Target, a molybdenum cofactor cytidylyltransferase from Paenibacillus (possibly one domain of it): MNITALVLTAGKSSRMGKDKLSLPLESIPSNQNATPFMTIGGKVLSTVLHTEQIQQVITVTAPYSSSQWQQEIQDWIQQYPSKMQNVVCEQAHLGMSYSIRCGMKQVRLSSADAVLILLGDQPLITSTMLTELMTIYQHQPDVDFIACADHEGIKPPVIFPEHMWMYLEELEGDQGARKLLTNPYFYSNIVRYPDHFFWDADTPEAWLQIQQHLAQY
Binder, the 65-residue starting design: MRPIRIIYFRNEDGESFEDFKKLLPLIIDAEYDDDDDDYELDIENSYAEQLSPDVFIVTIYAKND

Here is the predicted structure of the unmutated complex.
Amino acid sequence: MNITALVLTAGKSSRMGKDKLSLPLESIPSNQNATPFMTIGGKVLSTVLHTEQIQQVITVTAPYSSSQWQQEIQDWIQQYPSKMQNVVCEQAHLGMSYSIRCGMKQVRLSSADAVLILLGDQPLITSTMLTELMTIYQHQPDVDFIACADHEGIKPPVIFPEHMWMYLEELEGDQGARKLLTNPYFYSNIVRYPDHFFWDADTPEAWLQIQQHLAQY
Amino acid sequence: MRPIRIIYFRNEDGESFEDFKKLLPLIIDAEYDDDDDDYELDIENSYAEQLSPDVFIVTIYAKND
């Protein structure tokens, strides 16, 4: 089983402004300058890069991605030069399907058997969750996809085996993976998790809620 | 016949399987509440089972044409 993670970070709509991925989650004490700030996007990348069963990590950015986020991507690549790479998607502004196709071009160049798709703005996703999805895939390789859900519905992270990649590449406009996740002709396995795992920082209130959740430890 | 979906639920609160099973029709409806449904769920053949003390699963079938 060979998994490549595709982390989508080229979304442009946000009530927090265009640089929400660089928003801080934890303060770094001033006397520990060797440790990078943990940002929303950085938390996701840290989780994915430290999940041992994931062989390759591909991020997707856009020309309009903030310079702070683009620099953080390069800093992570410098730490993991054999495991991580980035793709700039020139047409990301046309919709999520374009970001997915841009990323899938690089996924096909990897030796992956399946792609794990994640959103860059869900910092509470854990390595345990990702490992649980990959364990299901290992025992049910004929599945069409394995996804997460909360009370609002099915959502990333999602594993798509290679036989599903053609359907990912055929998405149009602002369609994301959700169109595939609601199609009853596909065989799926879904893992339910508490809602907080999927919180994103769409508003200042949501960002504060995430920080307060993390501060409990 | 193969199911269209398997859903894994974590039993964090020690809920009994008998109580979980009573919720099965609501669970199925909640997972497939989609405005564009071109299919009908087979609630009679869909079922729940306990995989472990901490994990319940729900297996969902669709009615064929």

Q: Where does the starting design sit on the target?

A: Its first strand, residues 2 to 10, runs along the target strand S188 to R192. The binder's I4, I6 and Y8 make backbone hydrogen bonds there, with S188, I190 and R192. Side chains fill in around them: R2, P3 and I6 lie against the target's Y187, I7 against I190 and R192, F9 against R192, and Y8 against I136, N189 and V191. R5 hydrogen-bonds to S188 and to the backbone of L181, R10 forms a salt bridge with E132, and E31, on the binder's helix, forms one with R192. Y39, in a loop, touches P184.

Q: What do the outcomes below rest on?

A: Computation alone: a structure prediction model's view of the interface, not a laboratory assay, supplies both the contacts and the verdicts. Each variant is compared with the reference, the best design so far, which at first is the starting design.

## Variant 1: I7E + L41I

Q: Is the effect of I7E + L41I on binding to the target increased, decreased or unchanged?

A: Decreased, by prediction, so the reference stays. In the reference, I7 lies against the target's I190 and R192, while L41, in a loop, has no steady contact. The variant has no reliably modelled pose, so its new contacts can't be read. A likely reason is that E7 places a charge beside the greasy I190, though the pair is tested only together.

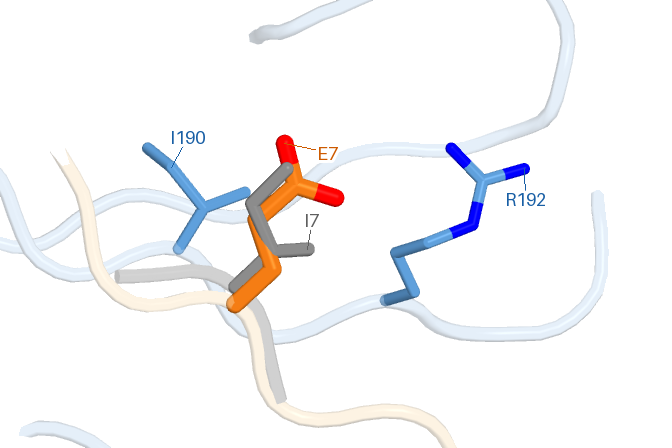
Close-up of I7E, with the old side chain gray, the new one orange and the target's I190 and R192 blue. Throughout, dashed lines are the polar contacts of just the one model drawn; only those that persist from model to model count as bonds in the text.

## Variant 2: E12M

Q: Would E12M disrupt binding to the target?

A: No, predicted binding looks undisturbed, and the reference is kept. Residue 12 is in a binder loop and has no steady contact with the target as either glutamate or methionine. The salt bridge between the binder's E31 and the target's R192 disappears from the model, yet the outcome hardly moves, which suggests that this bridge counts for little.

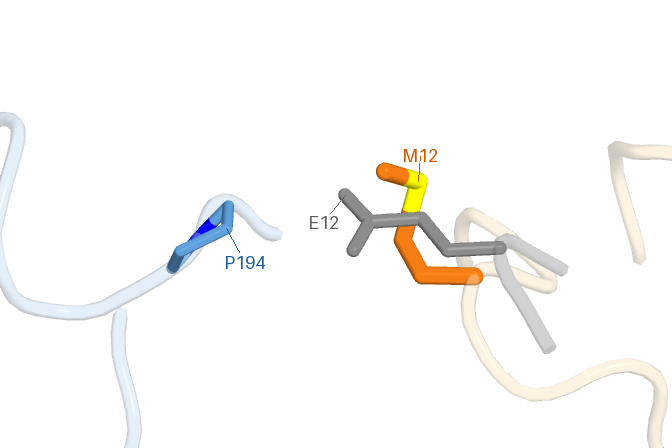
Close-up of E12M, with the target's P194.

## Variant 3: I7W + E31D

Q: Does I7W + E31D damage binding to the target?

A: It doesn't; predicted binding is stable, and the reference doesn't change. W7 keeps I7's contact with I190, gives up R192 and reaches the target's A149 and I154. D31 no longer bridges to R192, perhaps because aspartate is shorter than glutamate. R5 also loses its hydrogen bond to the backbone of L181. The contacts don't show how these changes balance out.

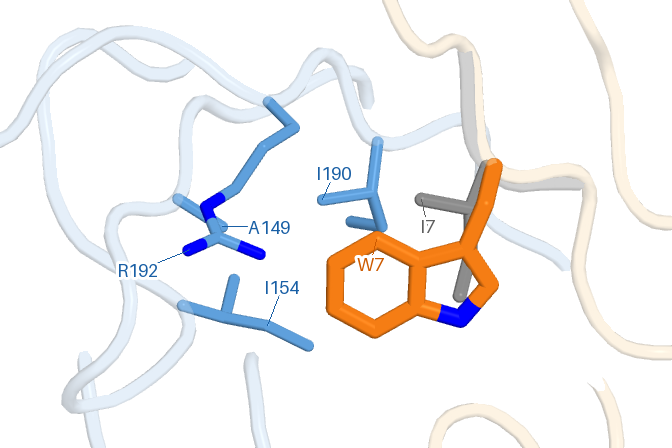
Close-up of I7W, with the target's A149, I154, I190 and R192.

## Variant 4: R2M + I6V + I7L

Q: What does R2M + I6V + I7L do to binding?

A: It is predicted to weaken binding greatly, so the reference stands. All three residues are on the binder's first strand. In the reference, R2 and I6 lie against Y187, I7 lies against I190 and R192, and I6 also pairs through its backbone with S188 and I190. The model finds no dependable pose for the variant. All three replacements are uncharged and hydrophobic, and nothing here shows which one does the harm.

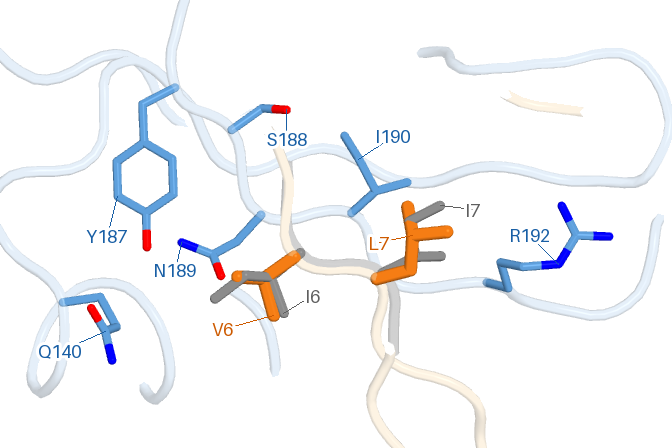
Close-up of I6V and I7L, with the target's Q140, Y187, S188, N189, I190 and R192.

## Variant 5: R2Y

Q: How does R2Y affect binding to the target: increased, decreased or unchanged?

A: Decreased, the model predicts, and the reference is retained. This substitution stands alone, so the loss belongs to position 2. R2 lies against the target's Y187, and tyrosine could in principle stack there too, but the predicted pose is too uncertain to show whether it does. The loss of arginine's positive charge may be what matters.

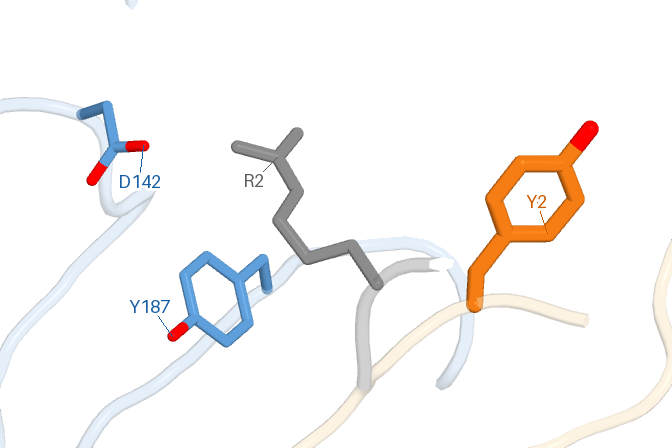
Close-up of R2Y, with the target's D142 and Y187.

## Variant 6: P3K

Q: Would P3K disrupt binding to the target?

A: No, it is predicted to enhance binding, and this variant becomes the reference. K3 still lies against the target's Y187, as P3 does, and I6 now also touches N189. Two contacts vanish: R5's hydrogen bond to the backbone of L181 and E31's salt bridge with R192. The gain therefore doesn't come from a longer list of contacts. Lysine's long, charged side chain may simply suit the ring of Y187 better than proline.

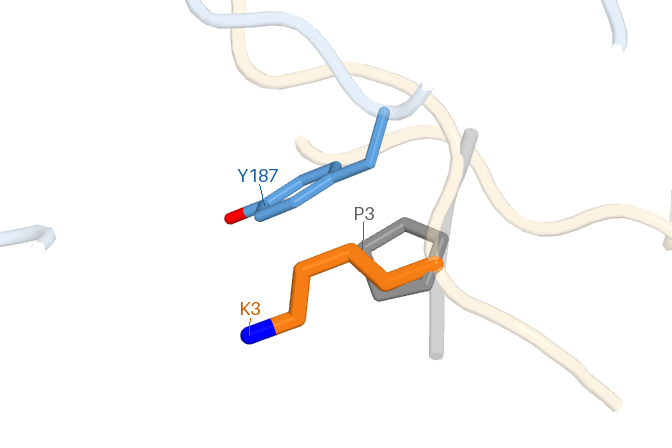
Close-up of P3K, with the target's Y187.

## Variant 7: D35Y + Y39L

Q: Does D35Y + Y39L damage binding to the target?

A: It doesn't; predicted binding improves, and the reference now carries both substitutions along with K3. D35, in an acidic loop, has no steady contact, whereas Y35 lies against the target's T182, N183 and P184. L39 keeps Y39's contact with P184. R5 regains its hydrogen bond to the backbone of L181, while I6 lets go of N189. The new aromatic contact at position 35 is a plausible source of the gain, but the two substitutions aren't separated.

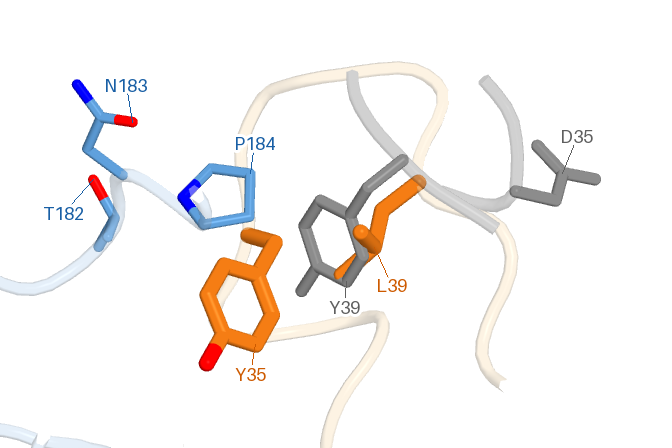
Close-up of D35Y and Y39L, the old binder laid onto the new pose, with the target's T182, N183 and P184.

## Variant 8: R2L + K3F + Y8R

Q: What does R2L + K3F + Y8R do to binding?

A: Predicted binding weakens severely, and the reference is unchanged. In this reference R2 hydrogen-bonds to the backbone of P184; L2 can't, and has no steady contact. F3 leaves Y187 for Y185. R8 keeps its backbone pairing with I190 and R192 and its contact with I136 and V191, but loses N189. The whole pose shifts: R5 loses L181 and Y35 keeps only P184, while I4 gains Y187, I6 gains N189 and R10 gains a hydrogen bond to the backbone of R192. The blame can't be divided.

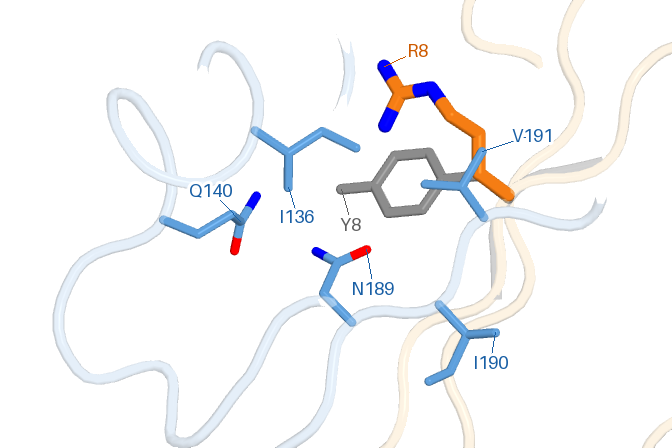
Close-up of Y8R in this variant, with the target's I136, Q140, N189, I190 and V191.

## Variant 9: R2W + D37E

Q: Is the effect of R2W + D37E on binding increased, decreased or unchanged?

A: Decreased, and by a wide margin in the prediction; the reference holds. R2 hydrogen-bonds to the backbone of the target's P184, and D37 only grazes that residue. The variant's pose can't be trusted, so its contacts are unknown. Tryptophan lacks arginine's charge, which may be the problem, as it may be for R2Y, but D37E is present too.

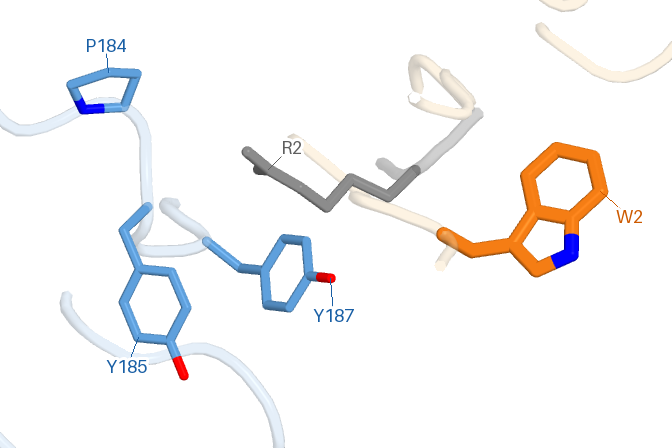
Close-up of R2W, with the target's P184, Y185 and Y187.

## Variant 10: R5L + D34V

Q: Would R5L + D34V disrupt binding to the target?

A: Yes, binding is predicted to be badly disrupted, and the reference remains. R5 hydrogen-bonds to S188 and to the backbone of L181, and also lies against I190. Leucine's side chain can't form hydrogen bonds, which probably hurts. D34 makes only slight contact with G153, I154 and T182. With no firm pose for the variant, the share of each substitution stays open.

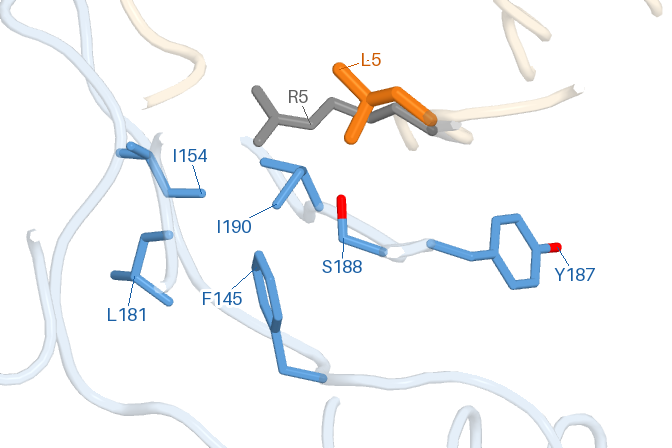
Close-up of R5L, the variant laid onto the earlier design's pose, with the target's F145, I154, L181, Y187, S188 and I190.

## Variant 11: Y8R

Q: Does Y8R damage binding to the target?

A: It does; predicted binding suffers, and the reference is not replaced. Here the substitution is alone. R8 keeps the backbone pairing with I190 and R192 and the contact with V191, but the hydrogen bond to N189 and the contacts with I136 and N189 are gone. The likely reason is the loss of tyrosine's aromatic ring, which arginine's long chain doesn't replace.

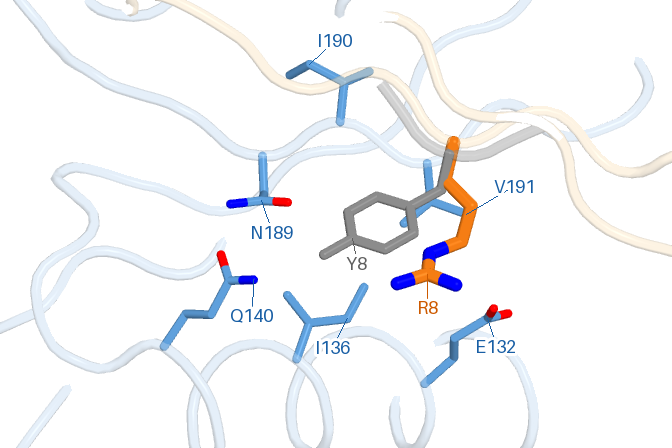
Close-up of Y8R, with the target's E132, I136, Q140, N189, I190 and V191.

## Variant 12: Y8A + D37N

Q: What does Y8A + D37N do to binding?

A: It is expected to weaken binding drastically, so the reference stays put. Y8 touches I136, N189 and V191 and hydrogen-bonds to N189; alanine is too small to cover the same surface, which may explain much of the loss. D37 merely brushes P184. The variant's pose is unreliable, and D37N can't be ruled out as a contributor.

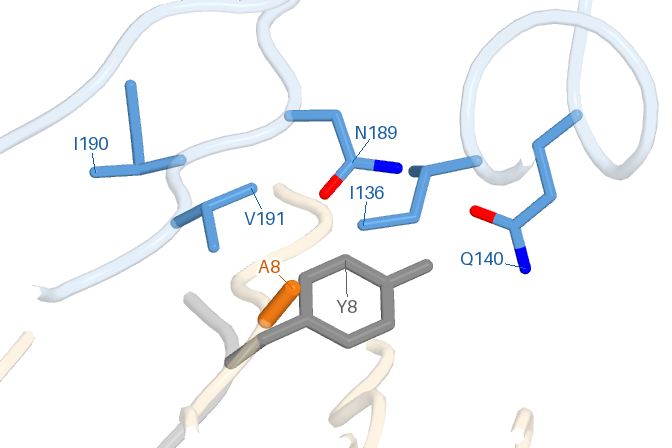
Close-up of Y8A, with the target's I136, Q140, N189, I190 and V191.

## Variant 13: I6V + Y8N + F9I

Q: How does I6V + Y8N + F9I affect binding: increased, decreased or unchanged?

A: Decreased, according to the model, and the reference stays in place. V6 keeps Y187 and its backbone pairing, and adds N189. I9 still lies against R192, as F9 does. N8 keeps the hydrogen bond to N189 and gains one to the backbone of I190, but its side chain no longer covers I136. That lost coverage may matter, since asparagine is smaller than tyrosine, though three substitutions share the result.

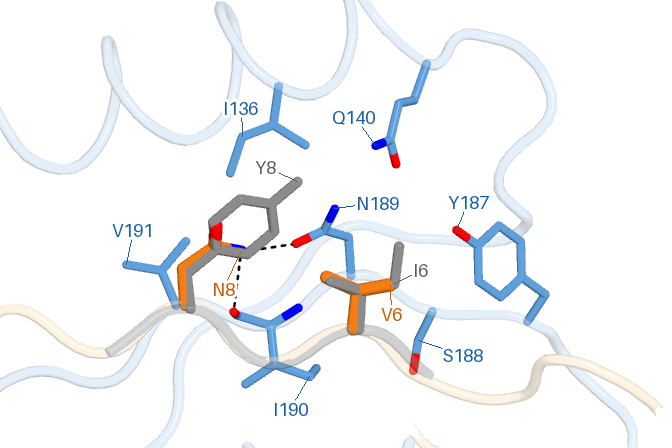
Close-up of Y8N and I6V, with the target's I136, Q140, Y187, S188, N189, I190 and V191.

## Variant 14: I6V

Q: Would I6V disrupt binding to the target?

A: No, predicted binding looks undisturbed, and the reference carries on unaltered. V6 repeats what I6 does: it lies against Y187 and pairs through its backbone with S188 and I190. Valine is slightly smaller but just as hydrophobic, which fits the steady result.

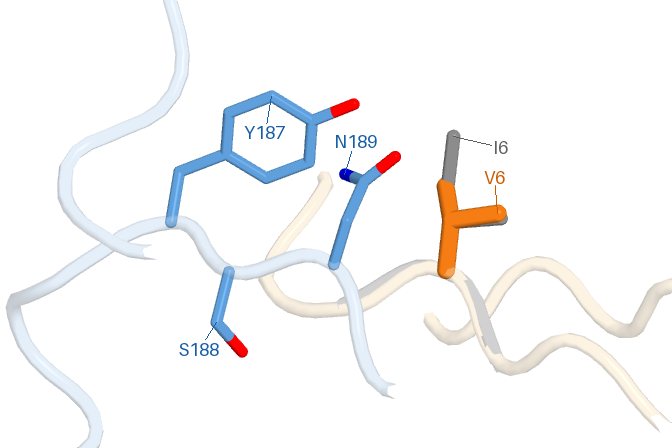
Close-up of I6V, with the target's Y187, S188 and N189.

## Variant 15: K3L + I4R + A48S

Q: Does K3L + I4R + A48S damage binding to the target?

A: It does; binding is predicted to suffer heavily, and the reference survives. K3 lies against Y187, I4 pairs through its backbone with S188, and A48, on the binder's second strand, has no steady contact. The model offers no credible pose for the variant. K3L removes a positive charge and I4R adds one nearby, but the contacts can't say which change matters.

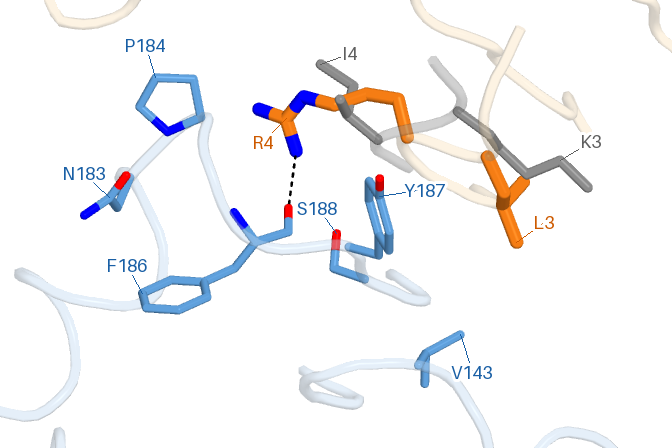
Close-up of I4R and K3L, with the target's V143, N183, P184, F186, Y187 and S188.

## Variant 16: I7V + F17L + A30S

Q: What does I7V + F17L + A30S do to binding?

A: Nothing notable; binding is predicted to hold steady, and the reference is kept. V7 lies against I190 and R192 just as I7 does, in keeping with its similar hydrophobic character. Positions 17 and 30, on the binder's helix, have no steady contact before or after. E31 regains its salt bridge with R192, again with no visible benefit.

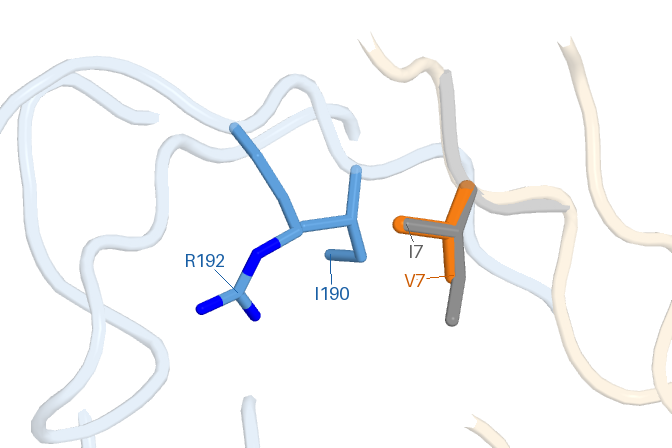
Close-up of I7V, with the target's I190 and R192.

## Variant 17: Y32F + D33E + D37G

Q: Is the effect of Y32F + D33E + D37G on binding increased, decreased or unchanged?

A: Increased, the model predicts, and the reference takes on all three substitutions. Y32, at the end of the helix, has no steady contact, while F32 lies against the target's P184. Position 33 touches nothing steadily either way, and G37 drops D37's faint contact with P184. I6 gains N189, while Y35 lets go of T182 and N183 but keeps P184. The hydrophobic contact from F32 may help, though no variant isolates it.

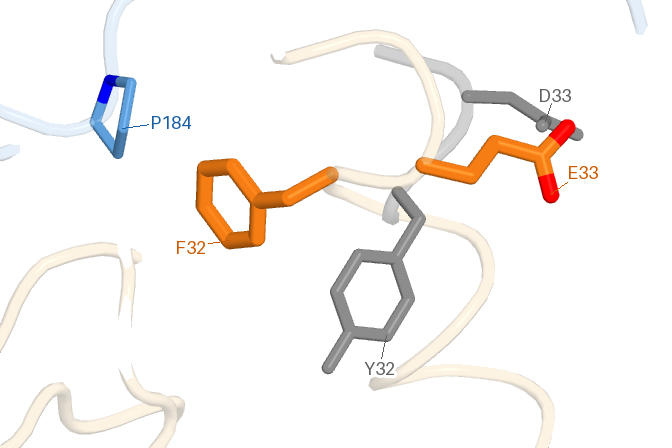
Close-up of Y32F and D33E, with the target's P184.

## Variant 18: K3A + L39I

Q: Would K3A + L39I disrupt binding to the target?

A: Yes, the prediction is a severe disruption, and the reference stays as it is. A3 has only a trace of K3's contact with Y187, as expected of so short a side chain. I39 still lies against P184, but F32 no longer does. Y35 gains N183 and D36 gains hydrogen bonds to T182, and these don't rescue the outcome. K3A is the likelier cause, but L39I isn't cleared.

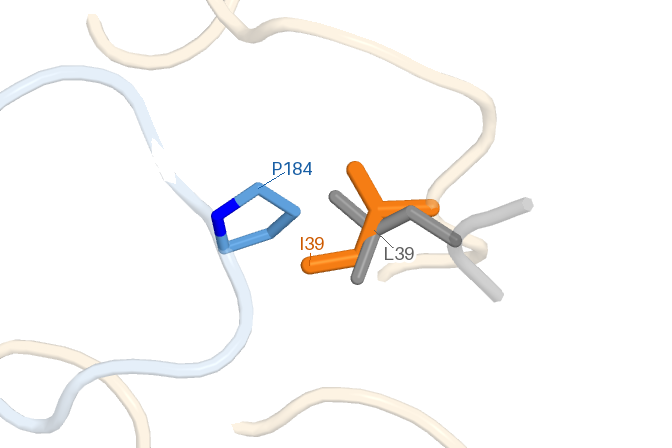
Close-up of L39I, with the target's P184.

## The best design

Q: Which design is best overall?

A: The reference left standing, which carries P3K + Y32F + D33E + D35Y + D37G + Y39L. It is predicted to bind far better than the starting design, with a confidently modelled interface.

Final design: MRKIRIIYFRNEDGESFEDFKKLLPLIIDAEFEDYDGDLELDIENSYAEQLSPDVFIVTIYAKND

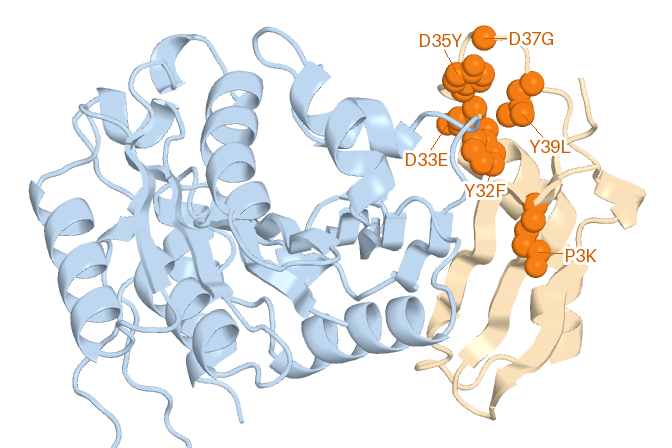
The whole final complex, target pale blue and binder pale orange, with the side chains that differ from the start as orange spheres.

## What this target wants from a binder

Q: Which positions carry the interface, and what does each need?

A: The predictions favor a first strand that pairs with the target's S188 to R192 and keeps its key side chains. Position 8 wants tyrosine, which covers I136, N189 and V191: arginine alone is worse there, and alanine and asparagine fare badly in company. Position 2 wants arginine, since tyrosine alone is worse and every combination that replaces it loses heavily. Position 3 favors lysine against Y187; phenylalanine, leucine and alanine all appear in heavy losses, though never alone. R5, with its hydrogen bonds to S188 and L181, looks worth keeping, on the evidence of one paired test.

Position 6 accepts isoleucine or valine. Position 7 seems to want an uncharged, hydrophobic side chain: valine and tryptophan pass in combinations, while glutamate appears in a loss. Around P184, the predictions favor hydrophobic or aromatic side chains at 32, 35 and 39, though these arrive in groups and their shares are unknown.

Q: What is best avoided?

A: Small or charged replacements at position 8, uncharged ones at position 2, and a charge at position 7. Nor is the E31 salt bridge with R192 worth chasing, because it comes and goes without predicted harm or benefit.